# A nanobody against a Micromonospora dehydratase

Water is easily displaced from a greasy surface, but a polar group that loses its water needs a new partner. This site on the 3-hydroxyacyl-[acyl-carrier-protein] dehydratase of Micromonospora sp. Llam0 posed both problems, with nonpolar side chains lying beside exposed strand backbone and arginines. All structures and changes in binding described here were predicted, and none was measured.

Target sequence: MTPLDRVLEIQPGRRGVAIMNIPATLSLFDSHFPRFPVLPGVLLLQAMARLSSRVVGDGWRLRAAHRIQFRRFVQPGDQVVITAEVTADTDEVIELRAKAQIADSTVATARRLVLERV

Starting nanobody: QVQLVESGGGSVQPGGSLRLSCVVSGYTLNILAIGWFRQVPGKGLEWVSGIRRSTGTTYYADSVKGRFTISQDNAKNTVYLQMNSLKPEDTAMYYCAAGKKSKEPFDYDLYWGKGTQVTVSS

Predicted starting complex, target first:
Amino acid sequence: MTPLDRVLEIQPGRRGVAIMNIPATLSLFDSHFPRFPVLPGVLLLQAMARLSSRVVGDGWRLRAAHRIQFRRFVQPGDQVVITAEVTADTDEVIELRAKAQIADSTVATARRLVLERV
Amino acid sequence: QVQLVESGGGSVQPGGSLRLSCVVSGYTLNILAIGWFRQVPGKGLEWVSGIRRSTGTTYYADSVKGRFTISQDNAKNTVYLQMNSLKPEDTAMYYCAAGKKSKEPFDYDLYWGKGTQVTVSS
């Protein structure tokens, strides 16, 4: 159900690492020419946010996401490694940065994910 | 550079309808797609729907197909999400997002709105 197929590491309140495998049959990739990285990128953002929630725990929700960049296309069959790292932690908000990589090459980044208490 | 403002959220009973609007302003050249995400407490961020600006091609998550319709009015730089047959699980903060091509090869930016709350409850 979720885009995170396997969580590899959780250091609570600090960082997390997970794997997302891009489904071969995902309807977003039905185009013969996958030239639209923003739509495949929505899955990457979704994965980054869900991993961030695993890092910080229950009781937090995404308030804002800033400086989200897609640098390369992802394709059906790709194995994407998602990393999320806490950069600020206060009583009211937690901020993280996140990245997505294929074989050590960065394909997407989110510089600032801001979570707030629910 | 690019700003997105969502509106149209509110409270409805199950089976009801709402129409969300997303007004896009600022430097809108090279926006390729606009879409919707939602944040459900306890379930995390979920992509909902998207529309390719140049072709009008629409895309939907399986959870909303047949109930939600995305559309655009390019003269007003506005994207709409018509939400019918609403269910309690559709309760979420709904965010509009726009993907824009950067000057650098293969670099793209995603701009994110502040959200509008949708609540479906009896």
């Amino acid at each position: 159900m979720t885009p995170l197929d396997r969580v590899l590491e959780i250091q609570p309140g600090r960082r997390g690492v997970a794997i997302m495998n891009i489904p071969a049959t995902l309807s977003l990739f039905d185009s013969h020419f996958p030239r639209f990285p923003v739509l495949p990128g929505v899955l990457l953002l979704q994965a980054m946010a869900r991993l961030s929630s695993r890092v910080v725990g229950d009781g937090w929700r995404l308030r804002a996401a800033h400086r989200i960049q897609f640098r390369r296309f992802v394709q059906p069959g790709d194995q994407v490694v998602i990393t999320a790292e806490v950069t600020a932690d206060t009583d009211e908000v937690i901020e993280l940065r996140a990245k997505a990589q294929i074989a050590d090459s960065t394909v997407a980044t989110a510089r600032r994910l801001v979570l707030e208490r629910v | 550079q690019v700003q997105l403002v969502e509106s149209g959220g509110g409270s409805v009973q199950p089976g009801g309808s709402l129409r969300l609007s997303c007004v896009v302003s600022g430097y809108t050249l090279n926006i390729l797609a606009i879409g919707w995400f939602r944040q459900v407490p306890g379930k995390g961020l979920e992509w909902v729907s998207g529309i390719r600006r140049s072709t009008g091609t629409t895309y939907y998550a399986d959870s909303v197909k047949g109930r939600f319709t995305i559309s655009q009015d390019n003269a007003k730089n506005t994207v709409y999400l018509q939400m019918n047959s609403l269910k309690p699980e559709d309760t979420a903060m709904y965010y509009c997002a726009a993907g824009k091509k950067s000057k650098e090869p293969f670099d793209y930016d995603l701009y994110w709105g502040k959200g509008t709350q949708v609540t479906v409850s009896s």

Numbering is sequential along each chain, without an antibody scheme. At the start, the binder's CDR1 and CDR2 loops met target Phe36 and Leu39, its framework covered target Val42, Leu45 and Leu62, and CDR3 followed the target strand around Ile68 and Phe70. Each round made replacements in the working design, the best binder up to that point, and was judged against it.

## Round 1: L32I and D107T

Binder Leu32 had rested on target Phe36, while Asp107 only grazed Phe70 and Arg71. The variant showed essentially unchanged predicted binding and was not kept. Ile32 moved to target Val38 and Thr107 lay against Arg67. New polar contacts elsewhere, with target Ser27 and Arg67, brought no net advantage.

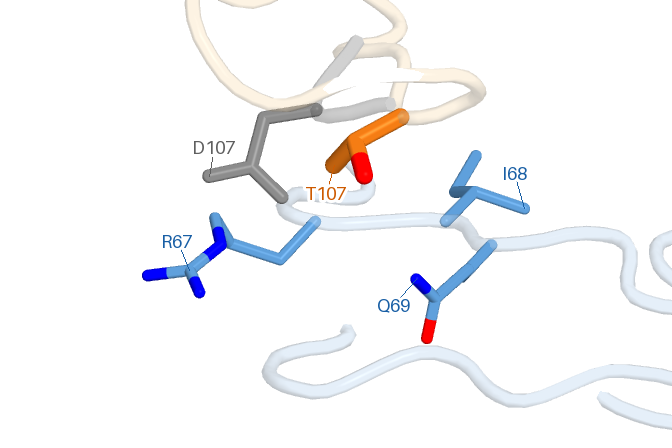
D107T beside target Arg67, Ile68 and Gln69, with the old side chain gray, the new one orange and target residues blue. Here and below, any dashes link polar atoms that lie close in one sampled model; a bond that most other predictions lack is treated as absent in the text.

## Round 2: G50R and Y59F

In CDR2, Gly50 had no lasting contact and Tyr59 leaned on target Leu39. With both replacements, binding was predicted to be poorer. Arg50 reached target Phe36, but Phe59 lost its hold. Either a bulky charge near nonpolar surface or the missing hydroxyl could have been responsible.

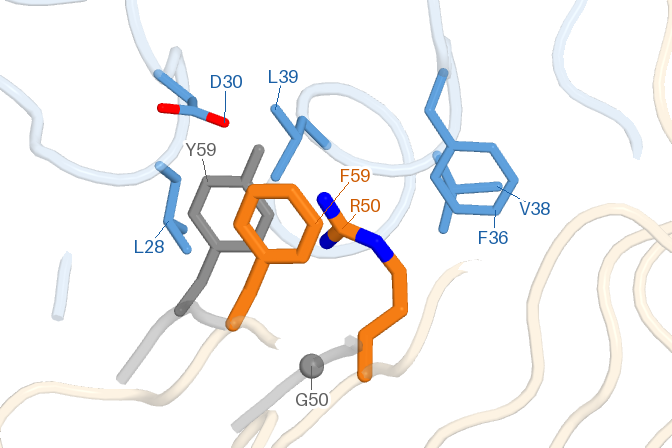
G50R and Y59F with target Leu28, Asp30, Phe36, Val38 and Leu39.

## Round 3: L32R, G99S and D107N

Binder Leu32 had covered target Phe36, Gly99 brushed Val38, and Asp107 skimmed Phe70 and Arg71. The variant's computed binding was judged worse. Arg32 found no stable partner, Ser99 added little, and Asn107 met target Arg71. Binder Tyr59 also left target Leu39, so lost nonpolar contact was a plausible cause.

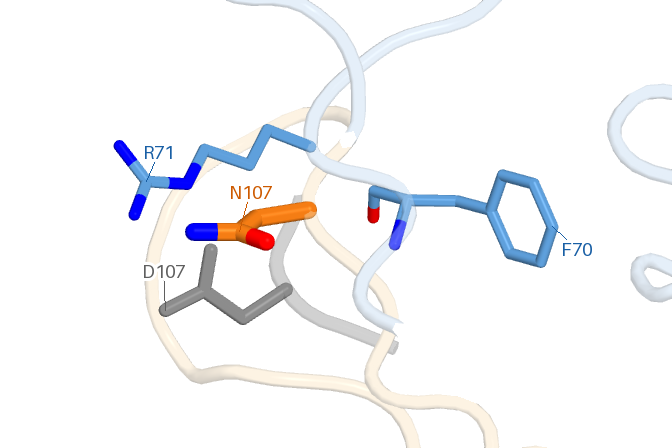
D107N near target Phe70 and Arg71.

## Round 4: D107H and Y108F

Beside the loosely engaged Asp107, binder Tyr108 had lain on target Pro37 and Phe70, pairing backbones with the latter. The variant showed about the same predicted binding and was set aside. His107 lay along target residues 67 to 69. Phe108 touched Val38, Ile68 and Phe70 and shifted its backbone bond to Ile68, suggesting that the hydroxyl was dispensable.

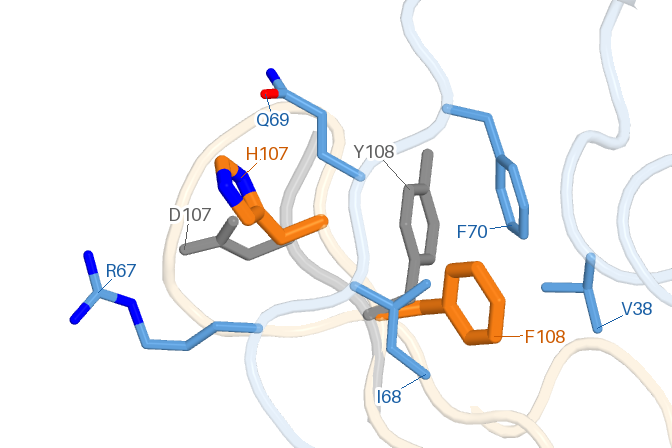
D107H and Y108F with target Val38, Arg67, Ile68, Gln69 and Phe70.

## Round 5: L32V, A33F and Y108R

Binder Leu32 and Ala33 had shared target Phe36, and Tyr108 covered Pro37 and Phe70. These replacements were expected to weaken binding. The nanobody docked differently, with Val32 and Phe33 near target Arg14, and Arg108 forming a salt bridge to Glu9 close to the like-charged Arg15. The altered size and charge probably fitted the original site poorly.

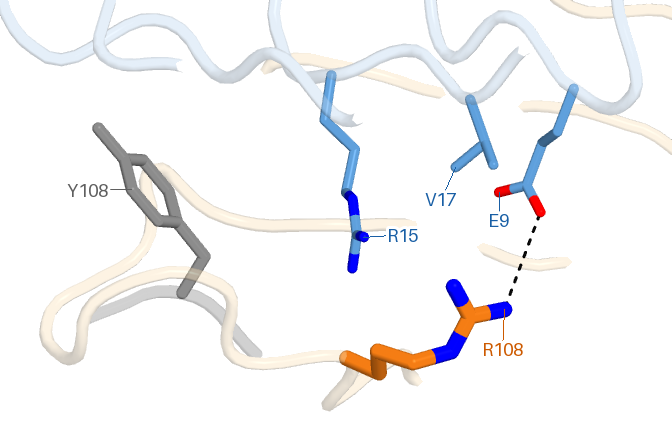
Y108R with target Glu9, Arg15 and Val17.

## Round 6: G99A and Y108S

Binder Gly99 had scarcely reached target Val38, whereas Tyr108 sat against Pro37 and Phe70. Predicted binding was judged far worse, and no reliable complex emerged. Serine could not have covered the same nonpolar surface as a ring, although its effect was not separated from that of Ala99.

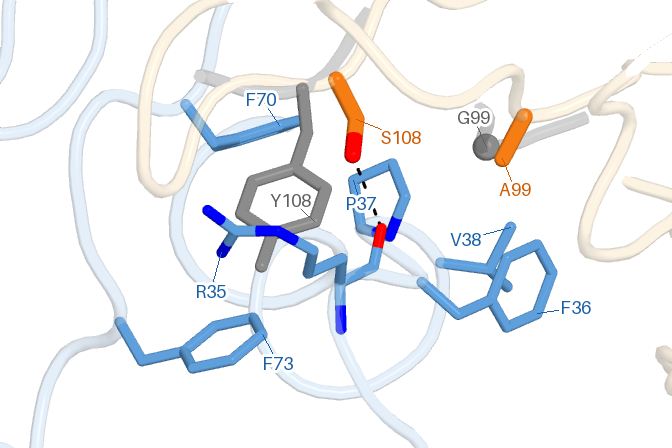
G99A and Y108S with the target surface around Pro37, Val38 and Phe70.

## Round 7: Y59T, F106V and Y108K

These binder aromatics had touched target Leu39, Phe73, and the Pro37 and Phe70 pair, respectively. The variant showed greatly reduced predicted binding. No dependable placement was found. Removing three rings while putting a charge at a nonpolar patch probably cost too much.

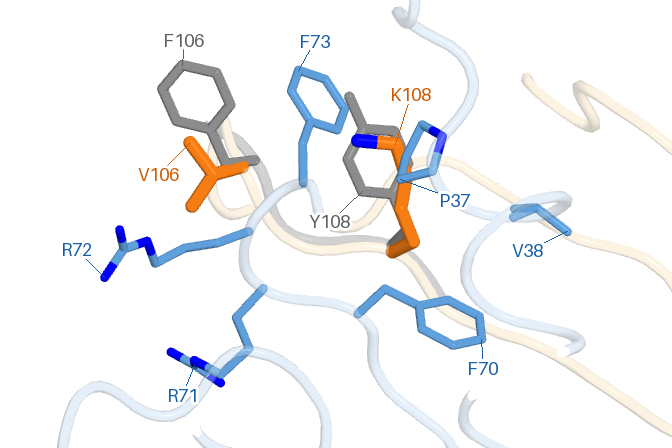
F106V and Y108K laid onto the earlier pose, near target Pro37, Phe70 and Phe73.

## Round 8: I31L, G99L and F106G

Binder Ile31 had no regular partner, Gly99 brushed target Val38, and Phe106 rested on Phe73. With these replacements, binding was predicted to be better, and the variant became the working design.

Leu99 now pressed on target Val38, Gly106 only skimmed Ile68 and Gln69, and Leu31 remained unengaged. Elsewhere, binder Asp62 bonded to target Ser27, Tyr59 reached Phe36 and Glu104 met Arg67, while Phe37 left Val42 and Leu110 left Ile68. Glycine's flexibility may have let CDR3 resettle along the strand, but no replacement could be credited alone.

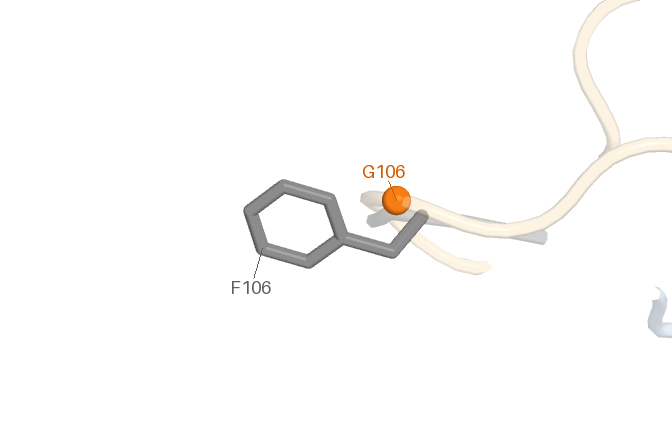
F106G, with no target residue near enough to be drawn.

## Round 9: D109G and L110I

Binder Asp109 had hydrogen-bonded to target His66 and the backbone of Arg67, and Leu110 paired backbones with Ala65. The variant's computed binding was judged much worse, with no credible docking. Losing aspartate's bonds or branching the neighbouring side chain close to its backbone may have upset the strand pairing.

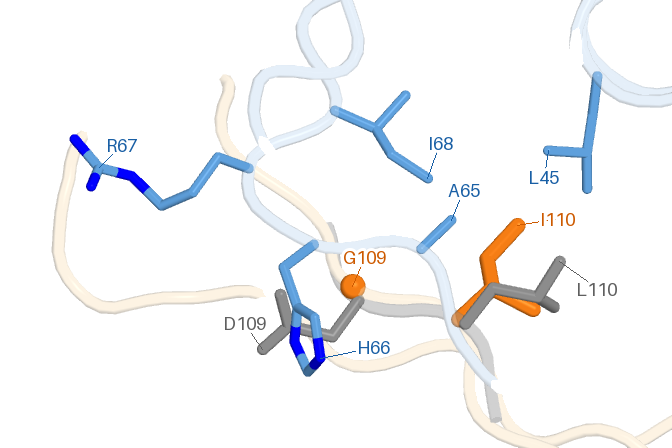
D109G and L110I with target Leu45 and the stretch from Ala65 to Ile68.

## Round 10: R52I and D107T

Binder Arg52 had lain on target Phe36. Asp107 by now formed a salt bridge with target Arg67 and a hydrogen bond with Gln69. The variant showed improved predicted binding, and both replacements were carried forward.

Ile52 kept the Phe36 contact without a charge, and Thr107 touched Arg67 without a salt bridge. Binder Tyr111 and Trp112 gained contact with target Ala64, and Trp112 with Ala65, although Trp47, Tyr59 and Glu104 each lost a contact. Closer seating along the strand may have helped. D107T had accompanied no gain in round 1, so its own contribution stayed uncertain.

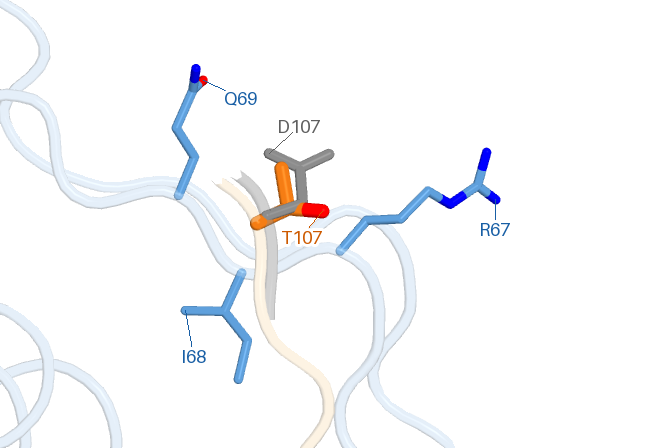
D107T against target Arg67, Ile68 and Gln69.

## Round 11: S102F and T107R

Binder Ser102 had grazed target Arg67, and Thr107 rested against it. With these replacements, binding was expected to be far poorer. Phe102 found no partner, and Arg107 brought positive charge next to target Arg67. Repulsion probably loosened the strand, since binder Tyr108 lost its backbone bond there and Tyr111 and Trp112 also lost contacts.

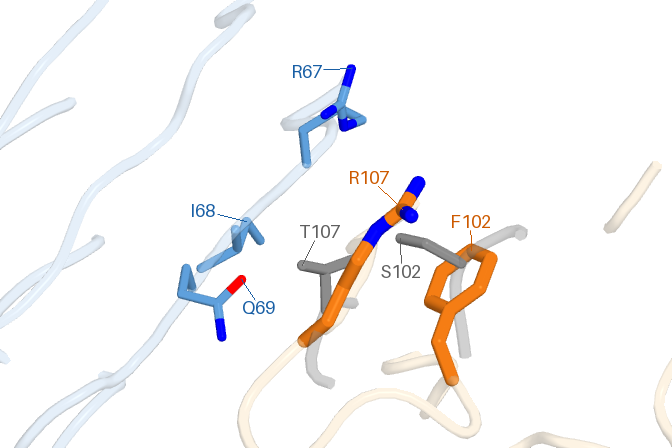
S102F and T107R near target Arg67, Ile68 and Gln69.

## Round 12: L32M and Y111H

Binder Leu32 had touched target Phe36, and Tyr111 spanned Ala64 and His66. Modelled binding was judged worse. Met32 retained Phe36, but His111 reached only Ala64. Binder Trp112 also left target Ala65 and Lys114 left Arg61, hinting that the smaller ring supported this segment less well.

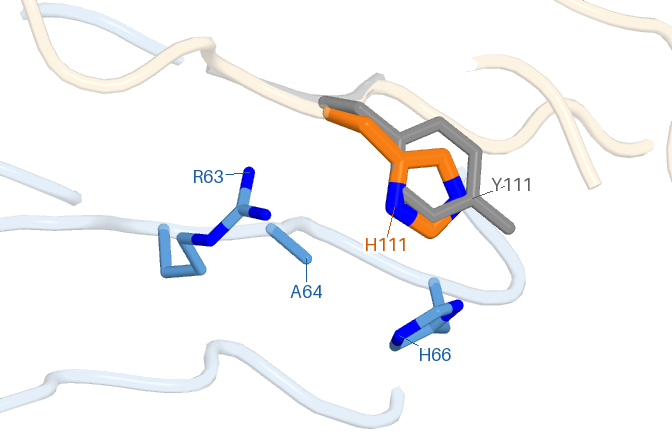
Y111H with target Arg63, Ala64 and His66.

## Round 13: Y59F, Y108M and D109Y

Binder Tyr59 had touched target Phe33 and Leu39. Tyr108 met Val38 and paired backbones with Arg67 and Ile68, while Asp109 bonded to His66 and Arg67. The variant showed reduced predicted binding, in a different pose. Phe59 touched target Met1 and Leu39, Met108 lay on Ile68 but bonded to Ala65, and Tyr109 covered Ala64 and His66. The strand pairing had apparently slipped without the original ring and carboxylate.

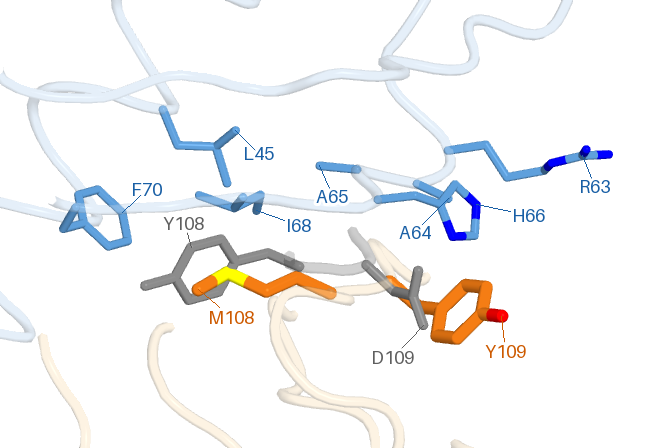
Y108M and D109Y along target Arg63 to His66, Ile68 and Phe70.

## Round 14: I52H and Y108F

Binder Ile52 had rested on target Phe36, and Tyr108 on Val38 beside its backbone bonds. With both replacements, binding was predicted to be comparable, and the working design stayed. His52 lost Phe36, while Phe108 kept its contacts and added Phe70. Either the changes offset each other or neither mattered much.

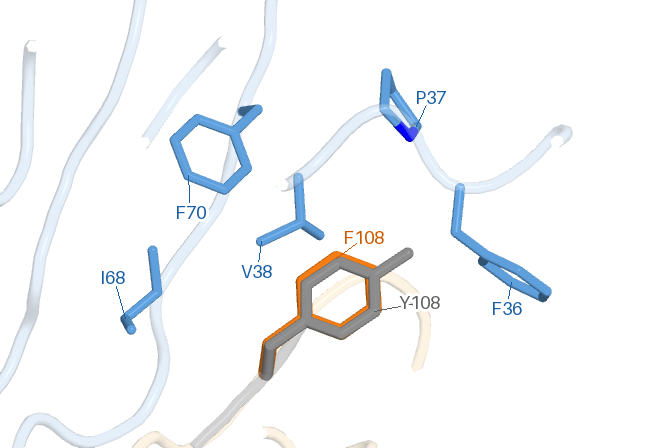
Y108F among target Phe36, Pro37, Val38, Ile68 and Phe70.

## Round 15: L99Y, T107V and D109G

Binder Leu99 had met target Val38, Thr107 touched Arg67, and Asp109 bonded to His66 and Arg67. Computed binding was judged far worse. Tyr99 spread over target Pro37, Val38 and Phe70, Val107 moved to Arg71, and Gly109 merely brushed Ile68. Framework backbone bonds to target Arg50 and Arg63 disappeared. As in round 9, removing Asp109 may have unseated the strand, though the larger Tyr99 could also have displaced it.

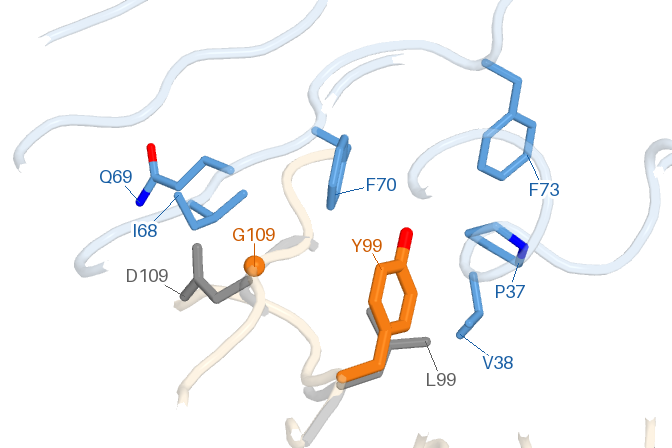
L99Y and D109G with target Pro37, Val38, Ile68, Gln69, Phe70 and Phe73.

## Round 16: Y59F and G106N

Binder Tyr59 had contacted target Phe33 and Leu39, while Gly106 skimmed Ile68 and Gln69. The variant showed weaker predicted binding. Phe59 kept only Leu39, Asn106 stayed peripheral, and binder Trp112 and Lys114 lost target Ala65 and Arg61. Y59F had again accompanied a decline, though reduced flexibility at position 106 was also a possible cause.

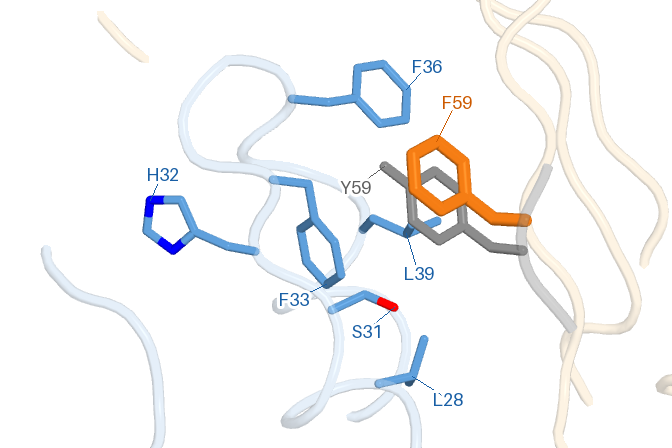
Y59F with target Leu28, Ser31, His32, Phe33, Phe36 and Leu39.

## Round 17: S102G and L110A

Binder Ser102 had only grazed target Arg67, and Leu110 held Ala65 through its backbone. With these replacements, binding was expected to be better, and both entered the working design. Gly102 made no lasting contact and Ala110 kept the same bond. The contacts did not explain the gain, although smaller side chains might have eased the loop's fit.

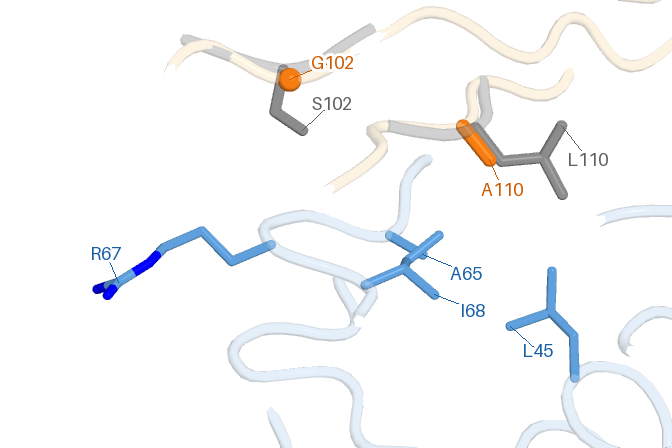
S102G and L110A with target Leu45, Ala65, Arg67 and Ile68.

## Round 18: N30G and L99A

Binder Asn30 had no steady partner, and Leu99 pressed on target Val38. Predicted binding was judged equivalent, and the variant was not adopted. Gly30 remained unengaged, Ala99 hardly reached Val38, and binder Trp47 left target Met1. Leucine's contact therefore seemed inessential, which cautioned against crediting it for round 8.

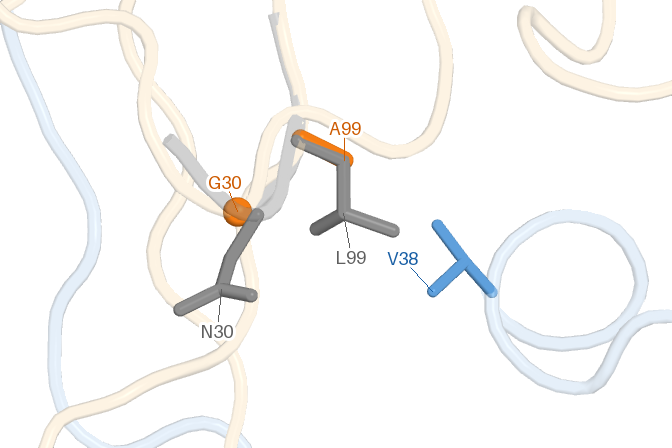
N30G and L99A, with target Val38 drawn.

## Round 19: Y59N and Y108H

Binder Tyr59 had touched target Leu28 and Leu39. Tyr108 covered Pro37 and Phe70 and paired backbones with Arg67 and Ile68. The variant showed little change in predicted binding and was not kept. Asn59 retained both leucines, and His108 kept Phe70 and the backbone bonds, losing Pro37. Preserving most of the contacts apparently sufficed.

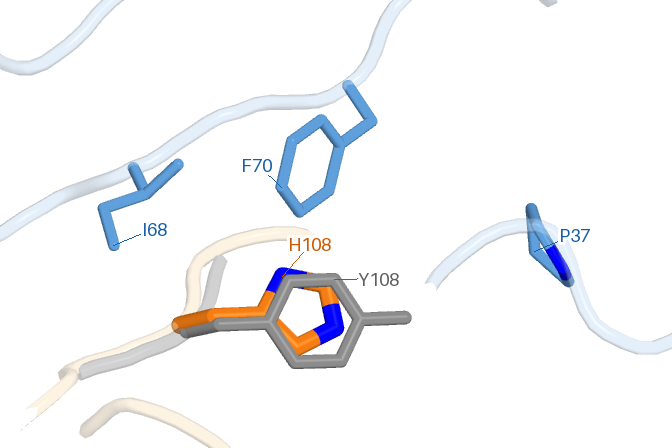
Y108H beside target Pro37, Ile68 and Phe70.

## The final design

The best design came from round 17 and carried I31L, R52I, G99L, S102G, F106G, D107T and L110A. Its interface was modelled with confidence, and its predicted binding was far better than the starting nanobody's.

Final sequence: QVQLVESGGGSVQPGGSLRLSCVVSGYTLNLLAIGWFRQVPGKGLEWVSGIIRSTGTTYYADSVKGRFTISQDNAKNTVYLQMNSLKPEDTAMYYCAALKKGKEPGTYDAYWGKGTQVTVSS

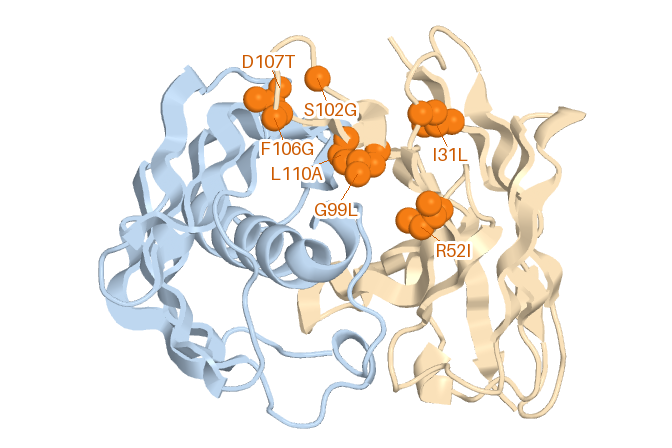
The final complex, with the target pale blue, the binder pale orange and the side chains that differ from the start as orange spheres.

## What this target wants

The predictions favored a binder that followed the target's strand, with residues 108, 110, 112 and 113 making backbone hydrogen bonds between target Arg61 and Ile68. Binder position 108 suited an aromatic ring near target Pro37 and Phe70: tyrosine, phenylalanine and histidine were tolerated, whereas every variant with a nonaromatic residue there declined. So did every variant lacking Asp109. Alanine sufficed at 110, Tyr111 covered target Ala64 and His66, and glycines at 102 and 106 accompanied gains. Beside target Arg67, the favored design had neutral Thr107 and a salt bridge from Glu104.

The remaining interface was largely nonpolar. Binder Leu32 and Ile52 covered target Phe36, while framework Leu45, Trp47 and Trp112, never varied, covered the helical surface. Binder position 59 accepted tyrosine or asparagine against target Leu28 and Leu39, and Asp62 and Lys65 bonded to target Ser27.

The predictions argued against positive charge at binder positions 107 and 108, phenylalanine at 59, and removal of the ring at 108 or the aspartate at 109. Because replacements always came in groups, these preferences remain inferences, firmest where they recurred across rounds.